# Fitting a helical minibinder to an NTF2-like protein

The chemical problem at this site was one of mixed character. Aromatic and aliphatic side chains lay close to amides and charges, so a binder had to cover greasy surface without stranding the polar groups beside it. The target was an NTF2-like protein from Phaffomycetaceae, possibly a single domain of it.

Target sequence: MVDQGTQLEQAVKDLFTTLDKQYTQNFPLDQYKASLLPQLKPASPVILNGNPIGGKASFQEVWMKFPSTQHSITSVDYHIIVGTGTVIVNISGKVRFDESGKTRLGETADLQIQGLPTGPSATTGNSARAFWGSWVGFNANLIVDETIFQGINNELINSLNWKVIYTPDDSAIKI

Starting binder, 64 residues: GRILLSPSDRVVIRFLLRLLRIAKRRGDNESIRRIRRHIYSILRKSDDEEAWYKYRRQIRRILQ

Predicted complex (target, then binder):
Amino acid sequence: MVDQGTQLEQAVKDLFTTLDKQYTQNFPLDQYKASLLPQLKPASPVILNGNPIGGKASFQEVWMKFPSTQHSITSVDYHIIVGTGTVIVNISGKVRFDESGKTRLGETADLQIQGLPTGPSATTGNSARAFWGSWVGFNANLIVDETIFQGINNELINSLNWKVIYTPDDSAIKI
Amino acid sequence: GRILLSPSDRVVIRFLLRLLRIAKRRGDNESIRRIRRHIYSILRKSDDEEAWYKYRRQIRRILQ
Repeated sequence: MVDQGTQLEQAVKDLFTTLDKQYTQNFPLDQYKASLLPQLKPASPVILNGNPIGGKASFQEVWMKFPSTQHSITSVDYHIIVGTGTVIVNISGKVRFDESGKTRLGETADLQIQGLPTGPSATTGNSARAFWGSWVGFNANLIVDETIFQGINNELINSLNWKVIYTPDDSAIKI
Repeated sequence: GRILLSPSDRVVIRFLLRLLRIAKRRGDNESIRRIRRHIYSILRKSDDEEAWYKYRRQIRRILQ
């Protein structure tokens, strides 16, 4: 037997690399959108932070509007469902988001709109290309085809549930 | 007609509200300002009065 755990862990890291992909203006927007988790099957259900998103196209539309992300995978656990051709995958780790006020497309979301005062803070907004927030925990659950042990070069994800684990304790001193 | 806030925009705003809470608890005023601007930029694309009222109230509660 090939080391299935190591192969699966690398495959999962590769999947999340597609979600962290940054947009560059020399790349067609439709191709960028399609590159966001291309291994998701078209009709597979997605839940983001408890919100049912529907299938692949809807997920890619929503994800494209998120701030840029960086995922760091801490653990990958899996359970092969014998006789079904599927694997349950449970992922834990941490994620951080670009907090610069830009979309992941690099667009400045509201510099042209006078919703807030443009005082001294405006002088710093122009210099920040990425402004990574704090790492927060995330969990993800996948149901995938057993072909994931061979790599991630096909549509193989049957469902995705992704959520940020919000921990409100930085202001609450332990003890 | 009215330009209602899309379902995908609502998912994004709810997500940005989570980031706003995290930034507030960190005391990160720069991130608070930028995330708040991002939420308003989405809201300004619509004239959905109920969404405007709802999300402005949630922003205010977070920043108290």

Nothing here was measured in a lab: every structure and every outcome came from computation.

The binder began with helix 1 lying along the target's Lys65, Phe66, Phe97 and Tyr166, and helix 2 running past its Glu99 and Asp110. Each mutant was made from, and compared with, the best design so far, called the parent. Edited residues always belong to the binder, and their contact partners to the target.

## 1. Arg14Tyr/Arg33Glu

Arg14, on helix 1, formed a hydrogen bond with the target's Asn51, while Arg33, on helix 2, had no steady partner. The mutant scored far below the parent and could not be placed reliably. A rigid ring may have suited the amide poorly, although the charge reversal at 33 could also have mattered.

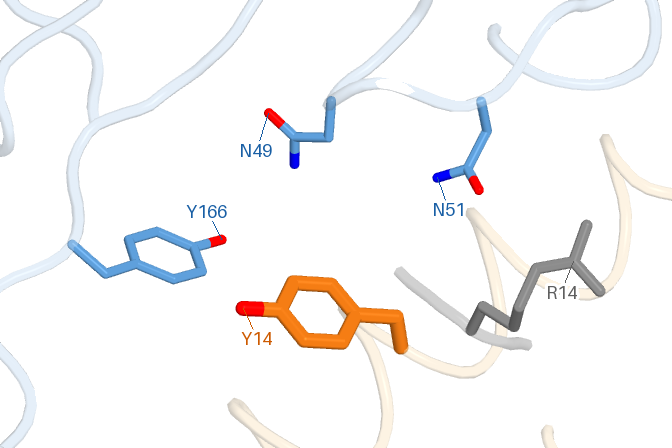
Arg14Tyr near Asn49, Asn51 and Tyr166, with the old side chain gray, the new one orange and target residues blue. Throughout, dashed lines are the polar contacts of just the one model drawn; only those that persist from model to model count as bonds in the text.

## 2. Phe15Met/Arg36Lys/Arg44Phe

Phe15 rested against the target's Phe66, Pro67 and Phe97. On helix 2, Arg44 lay against Ile113 and Arg36 made no lasting contact. These edits were predicted to destabilize the complex severely, leaving no trustworthy pose. Flexible methionine may have fitted the aromatic patch badly, but two arginines changed with it.

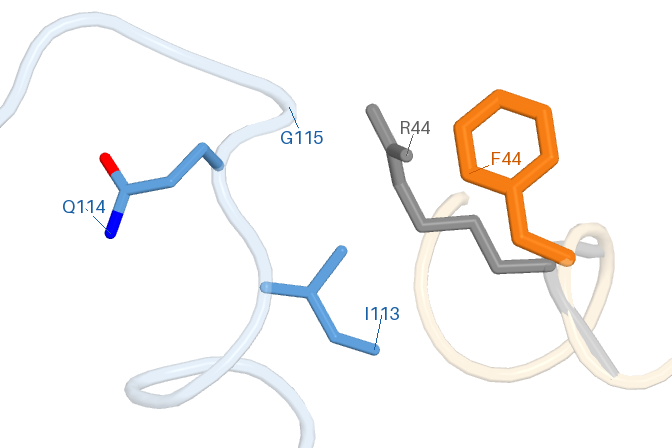
Arg44Phe overlaid on the parent's pose, near the target's Ile113 and Gln114.

## 3. Glu30Ile/Arg34Asn/Arg37Lys

All three edits fell on helix 2, where Arg34 touched the target's Ser100, Arg37 touched Asp110, and Glu30 had no regular partner. Predicted binding was badly impaired, and the binder's position became uncertain. Asparagine at 34 perhaps lacked the reach and charge to serve a loop carrying the target's Glu99.

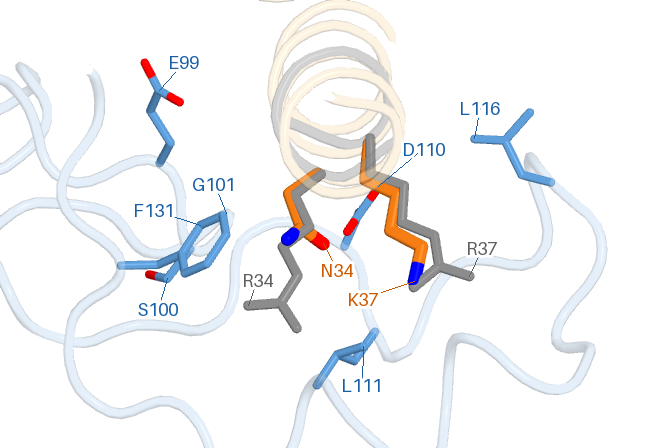
Arg34Asn and Arg37Lys on the parent's pose, near the target's Glu99, Ser100 and Asp110.

## 4. Ser8Gln/Arg33His

Ser8, early in helix 1, was hydrogen-bonded to the target's Lys65, and Arg33 had no steady contact. The mutant fell far below the parent, with no dependable placement. Glutamine can also form hydrogen bonds, so its extra length was a possible culprit, though the edit at 33 was not excluded.

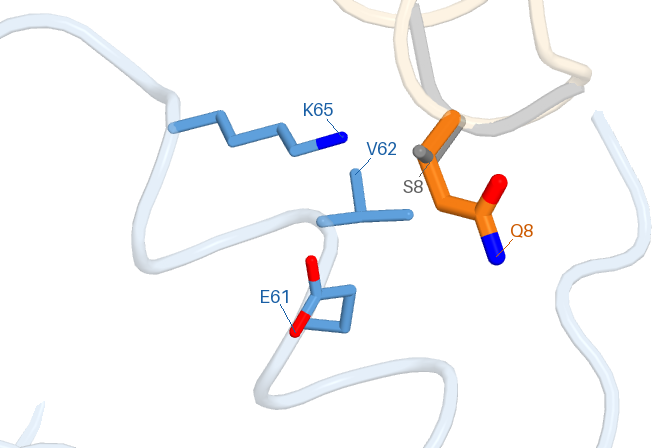
Ser8Gln on the parent's pose, beside the target's Glu61, Val62 and Lys65.

## 5. Val11Asn/Val12Met/Ser41Leu

On helix 1, Val11 nestled against the target's Asn51, Ile53 and Val62, and Val12 against Lys65 and Phe66. Ser41, on helix 2, touched Ala109. The complex was predicted to be greatly destabilized, and no clear pose emerged. An amide at 11 plausibly spoiled a largely nonpolar contact, while both other edits added bulk where small residues had fitted.

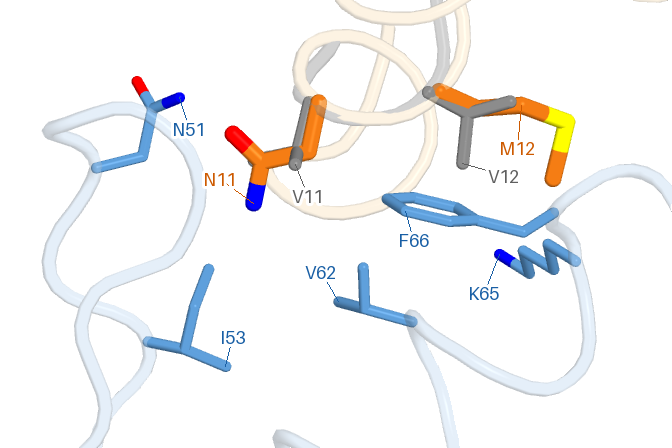
Val11Asn and Val12Met on the parent's pose, among the target's Ile53, Val62, Lys65 and Phe66.

## 6. Phe15Leu/His38Met/Tyr53Asn

Phe15 covered the target's Phe66, Pro67 and Phe97, His38 on helix 2 met Thr103, and Tyr53 on helix 3 had no steady partner. This mutant scored far below the parent and lacked a credible pose. Leucine kept position 15 greasy, so either its shape was unsuitable or the damage came from the other edits.

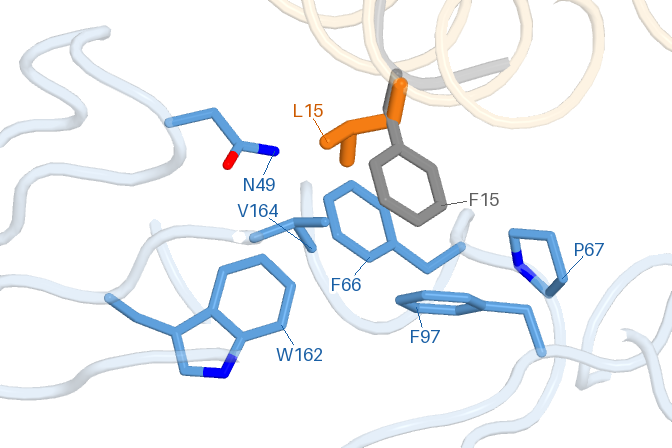
Phe15Leu on the parent's pose, facing the target's Phe66, Pro67, Phe97 and Trp162.

## 7. Asp9Glu/Arg37Leu

Asp9, on helix 1, made a salt bridge with the target's Lys65, and Arg37 lay against Asp110. The pair was predicted to impair binding sharply, with the docking left unresolved. One extra methylene may have misplaced the carboxylate, and leucine removed a positive charge from beside an acid.

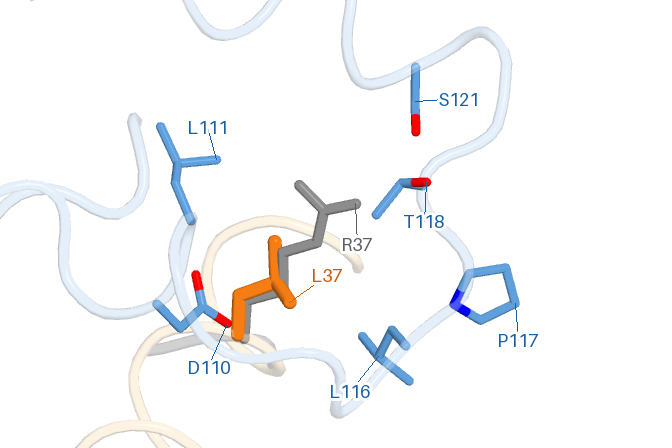
Arg37Leu on the parent's pose, near the target's Asp110, Leu111 and Leu116.

## 8. Arg21Ile/Ser41Ala

Arg21, on helix 1, only grazed the target's Tyr166, and Ser41 touched Ala109. The mutant scored above the parent and took its place.

The binder shifted. Ile21 met Asp170, Ala41 had no steady contact, and the binder's Arg34 and His38 gained contacts with Glu99 and Gly101. The benefit may have come from this reseating of helix 2, but neither edit could be credited alone.

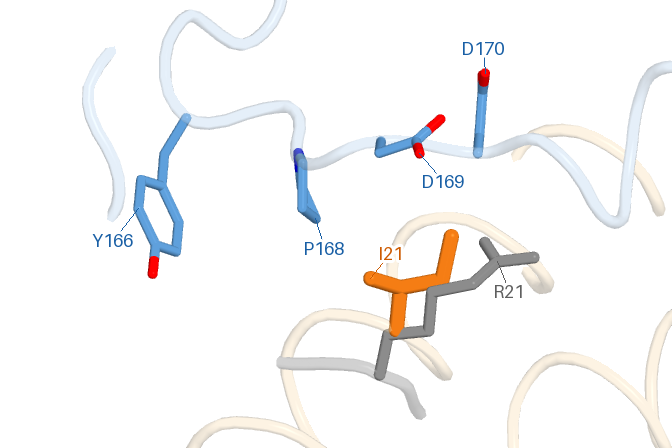
Arg21Ile beside the target's Tyr166, Asp169 and Asp170.

## 9. Arg14Met/Leu16Pro

Arg14 still hydrogen-bonded to the target's Asn51, and Leu16, in the middle of helix 1, leaned on Pro67. The edits were predicted to destabilize the complex heavily, and no reliable pose remained. Methionine could not replace the hydrogen bond, and proline, lacking a backbone NH, probably disrupted the helix.

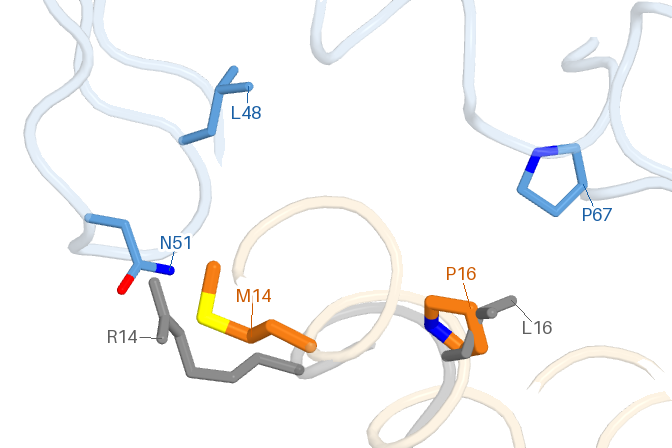
Arg14Met and Leu16Pro on the parent's pose, near the target's Leu48, Asn51 and Pro67.

## 10. Arg25Tyr/Arg37Trp/Gln58Phe

Arg25, on helix 1, brushed the target's Tyr166 and Asp169, and Gln58, on helix 3, brushed Ile173 and Lys174. Arg37 no longer had a steady partner. The mutant scored far below the parent, its placement uncertain. Such faint contacts did not explain so large a loss from adding three aromatic rings.

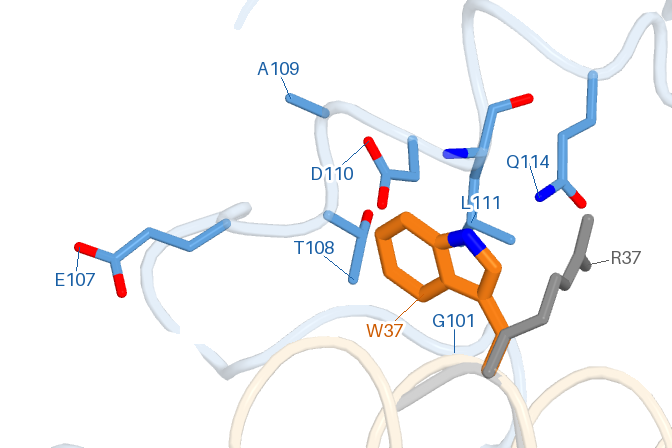
Arg37Trp on the parent's pose, near the target's Ala109, Asp110 and Leu111.

## 11. Ser6Glu/Arg14Asp/Arg18Ser

Ser6, in the loop before helix 1, scarcely reached the target's Lys65. Arg14 bonded to Asn51, and Arg18, one turn along, lay against Asn49. Together the edits were predicted to improve binding, and this mutant became the parent.

Glu6 formed a salt bridge with Lys65, despite the like charge of the target's nearby Glu61. Ser18 hydrogen-bonded to Asn49, Asp14 only skimmed Asn51, and the binder's Val11 gained packing against Asn51. Shorter polar side chains may have let the helix settle closer, though the new salt bridge was an equally plausible cause.

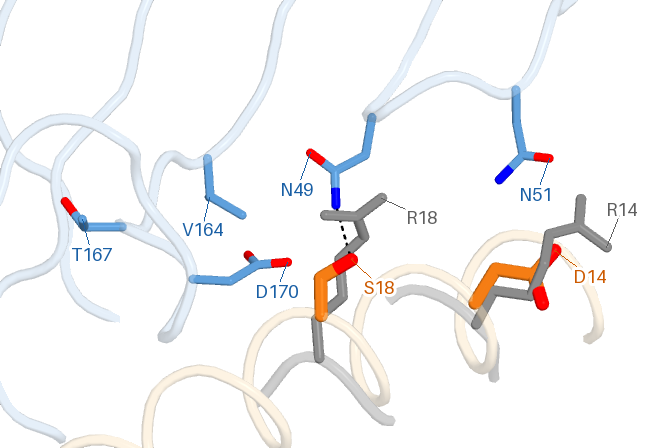
Arg14Asp and Arg18Ser beside the target's Asn49 and Asn51.

## 12. Arg26Trp/Ser31Asn

Arg26, late in helix 1, hydrogen-bonded to the backbone of the target's Trp135, and Ser31, on helix 2, to Glu99. The mutant came out far below the parent.

Asn31 kept the bond to Glu99, but Trp26 lay against Asp169 instead of bonding to Trp135. The binder's Val11, Phe15 and His38 each lost a contact, suggesting that the backbone bond had helped to position both helices.

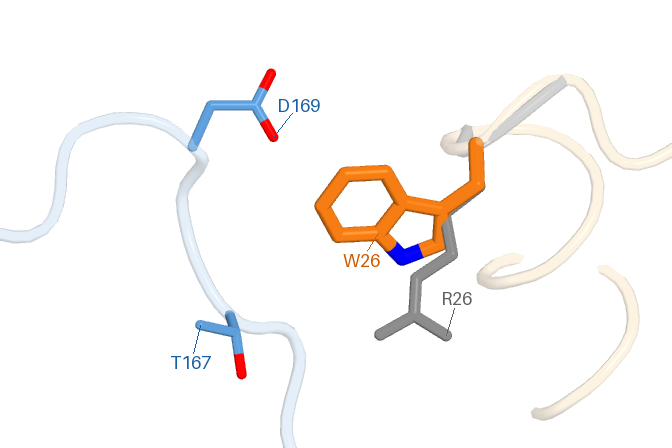
Arg26Trp near the target's Thr167 and Asp169, with the parent overlaid on the mutant's pose.

## 13. Ile13Val/His38Met

Ile13, on helix 1, had no steady partner, whereas His38 sat against the target's Pro67 and Gly101. The mutant scored about level with the parent, which was retained.

Val13 likewise made no lasting contact. Met38 touched Pro67 and Glu99, while the binder's Phe15 lost Pro67. Position 38 apparently could do its packing without an imidazole.

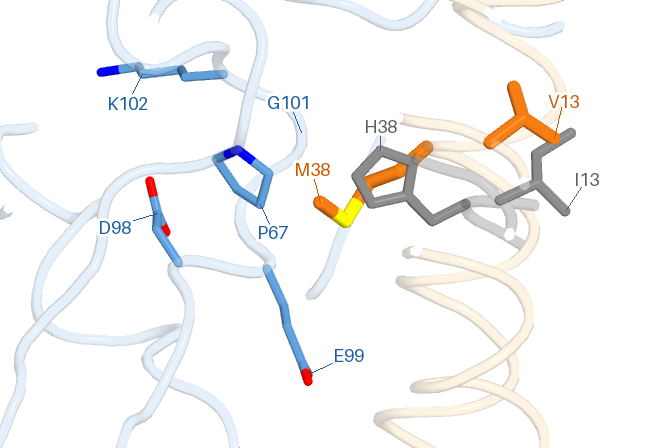
Ile13Val and His38Met, with the target's Pro67, Glu99 and Gly101.

## 14. Phe15Val/Ile21Arg/Trp52Phe

Phe15 now contacted the target's Phe66, Pro67, Phe97 and Trp162. Neither Ile21 nor Trp52, on helix 3, had a steady partner. The edits were predicted to stabilize the complex, and all three were carried forward, restoring the original Arg21.

Val15 kept the three aromatic partners and traded Pro67 for Asn49, while Arg21 and Phe52 made no steady contact. The binder's Leu19 gained Val136, and its Ile35 gained Glu99. Compact valine may have allowed a closer fit than the longer methionine or leucine, although none was tested alone.

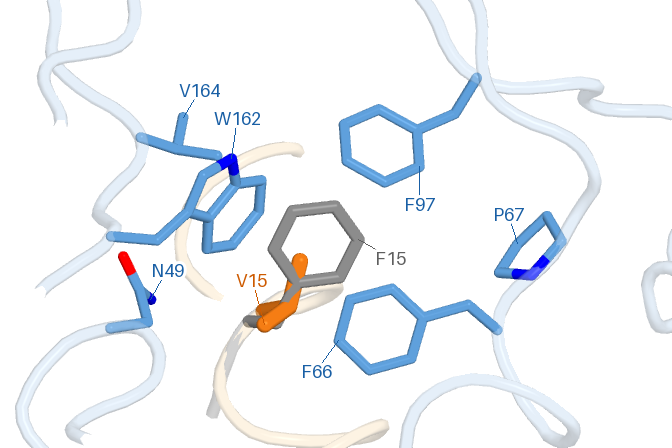
Phe15Val among the target's Asn49, Phe66, Phe97 and Trp162.

## 15. Asp14Leu/Arg26Trp/Asp28Glu

In this parent, Asp14 hydrogen-bonded to both Asn49 and Asn51 of the target, and Arg26 held the Trp135 backbone. Asp28, in the loop after helix 1, grazed Ser134. The mutant was predicted to bind far more weakly.

Leu14 hardly reached the asparagines, and Trp26 lay against Ser134, Val136 and Lys174. Glu28 gained a hydrogen bond to Ser134, but this apparently could not repay the bonds lost at 14 and 26.

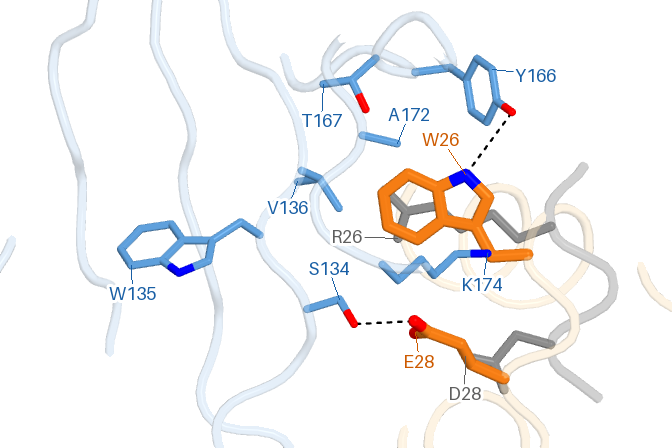
Arg26Trp and Asp28Glu near the target's Ser134, Trp135, Val136 and Lys174.

## 16. Arg34Leu/Ile35Met/His38Phe

On helix 2, Arg34 formed a salt bridge with the target's Glu99 and touched Phe131. Ile35 also met Glu99, and His38 met Pro67 and Gly101. The edits were predicted to destabilize the complex greatly, leaving the pose undefined. An all-nonpolar trio probably deprived Glu99 of its countercharge.

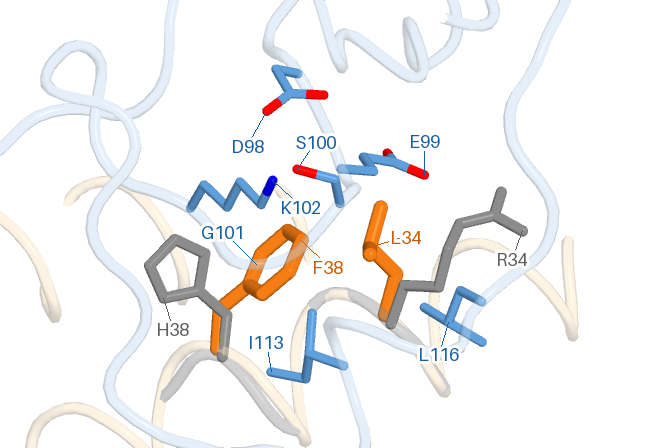
Arg34Leu and His38Phe on the parent's pose, near the target's Glu99, Ser100 and Gly101.

## 17. Leu19Glu/Arg26Lys/Arg34Val

Leu19, on helix 1, covered the target's Phe97 and Val136, while Arg26 and Arg34 held Trp135 and Glu99, respectively. The mutant scored far below the parent and found no convincing pose. Each edit offered a possible reason: a charge on a greasy patch, a lost guanidinium at 26, and a lost salt bridge at 34.

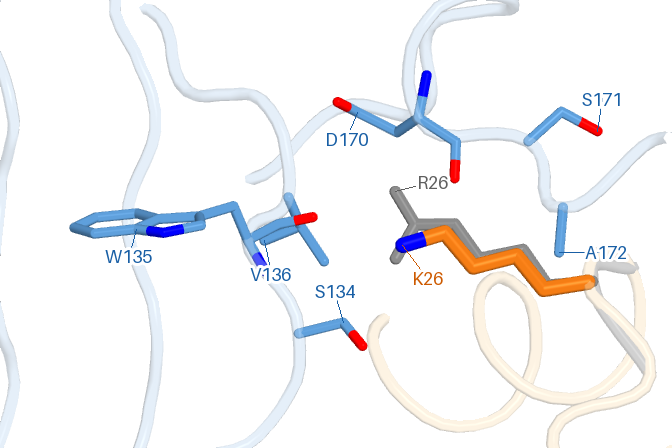
Arg26Lys on the parent's pose, beside the target's Ser134, Trp135 and Val136.

## 18. Asp9Glu/Leu16Arg/Ile22Val

Along helix 1, Asp9 paired with the target's Lys65, Leu16 lightly touched Pro67, and Ile22 rested on Val136 and Tyr166. Predicted binding was strongly impaired.

The binder moved: Glu9 had no steady partner, Arg16 grazed Lys65, and Val22 met Glu99 instead. The binder's Glu6 and Ser8 lost contacts with Lys65, and its Ile35 lost Glu99. Both mutants containing Asp9Glu had fared badly, suggesting that the acid's length mattered, though it never changed alone.

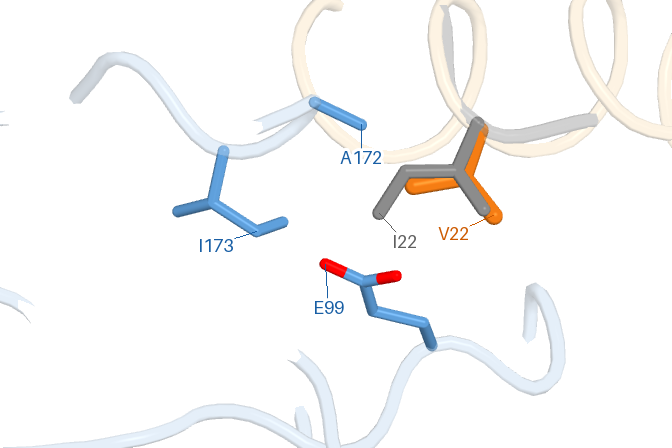
Ile22Val near the target's Glu99, Ala172 and Ile173, with the parent overlaid on the mutant's pose.

## What the predictions favored

The best design was mutant 14, which differed from the start by Ser6Glu/Arg14Asp/Phe15Val/Arg18Ser/Ser41Ala/Trp52Phe. It scored far above the starting binder, and its interface was predicted with confidence.

Final binder: GRILLEPSDRVVIDVLLSLLRIAKRRGDNESIRRIRRHIYAILRKSDDEEAFYKYRRQIRRILQ

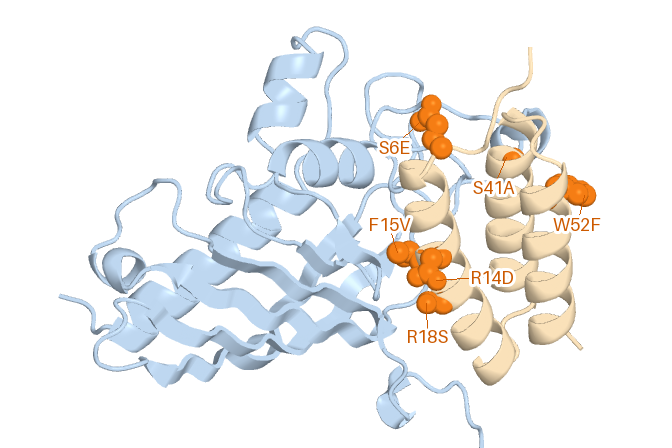
The final complex, with the target pale blue, the binder pale orange and side chains that differ from the start as orange spheres.

Because edits always came in groups, preferences at single positions remained inferences. On helix 1, the predictions favored an aliphatic face: valines at 11, 12 and 15 against the target's Ile53, Val62, Phe66, Phe97 and Trp162, then Leu19 and Ile22 over its Phe97, Val136 and Tyr166. Polar partners bordered that face. The binder's Glu6, Ser8 and Asp9 surrounded the target's Lys65, and its short Asp14 and Ser18 bonded to the asparagine pair.

The predictions also favored the binder's Arg26 for the target's Trp135 backbone, Ser31, Arg34 and Ile35 around Glu99, and a small residue at 41 with Arg44 near Asp110. Position 38 tolerated histidine or methionine. They argued against longer side chains at 8 and 9, nonpolar or aromatic ones at 14, polar ones at 11 and 19, proline within helix 1, and giving up the arginine at 26 or 34.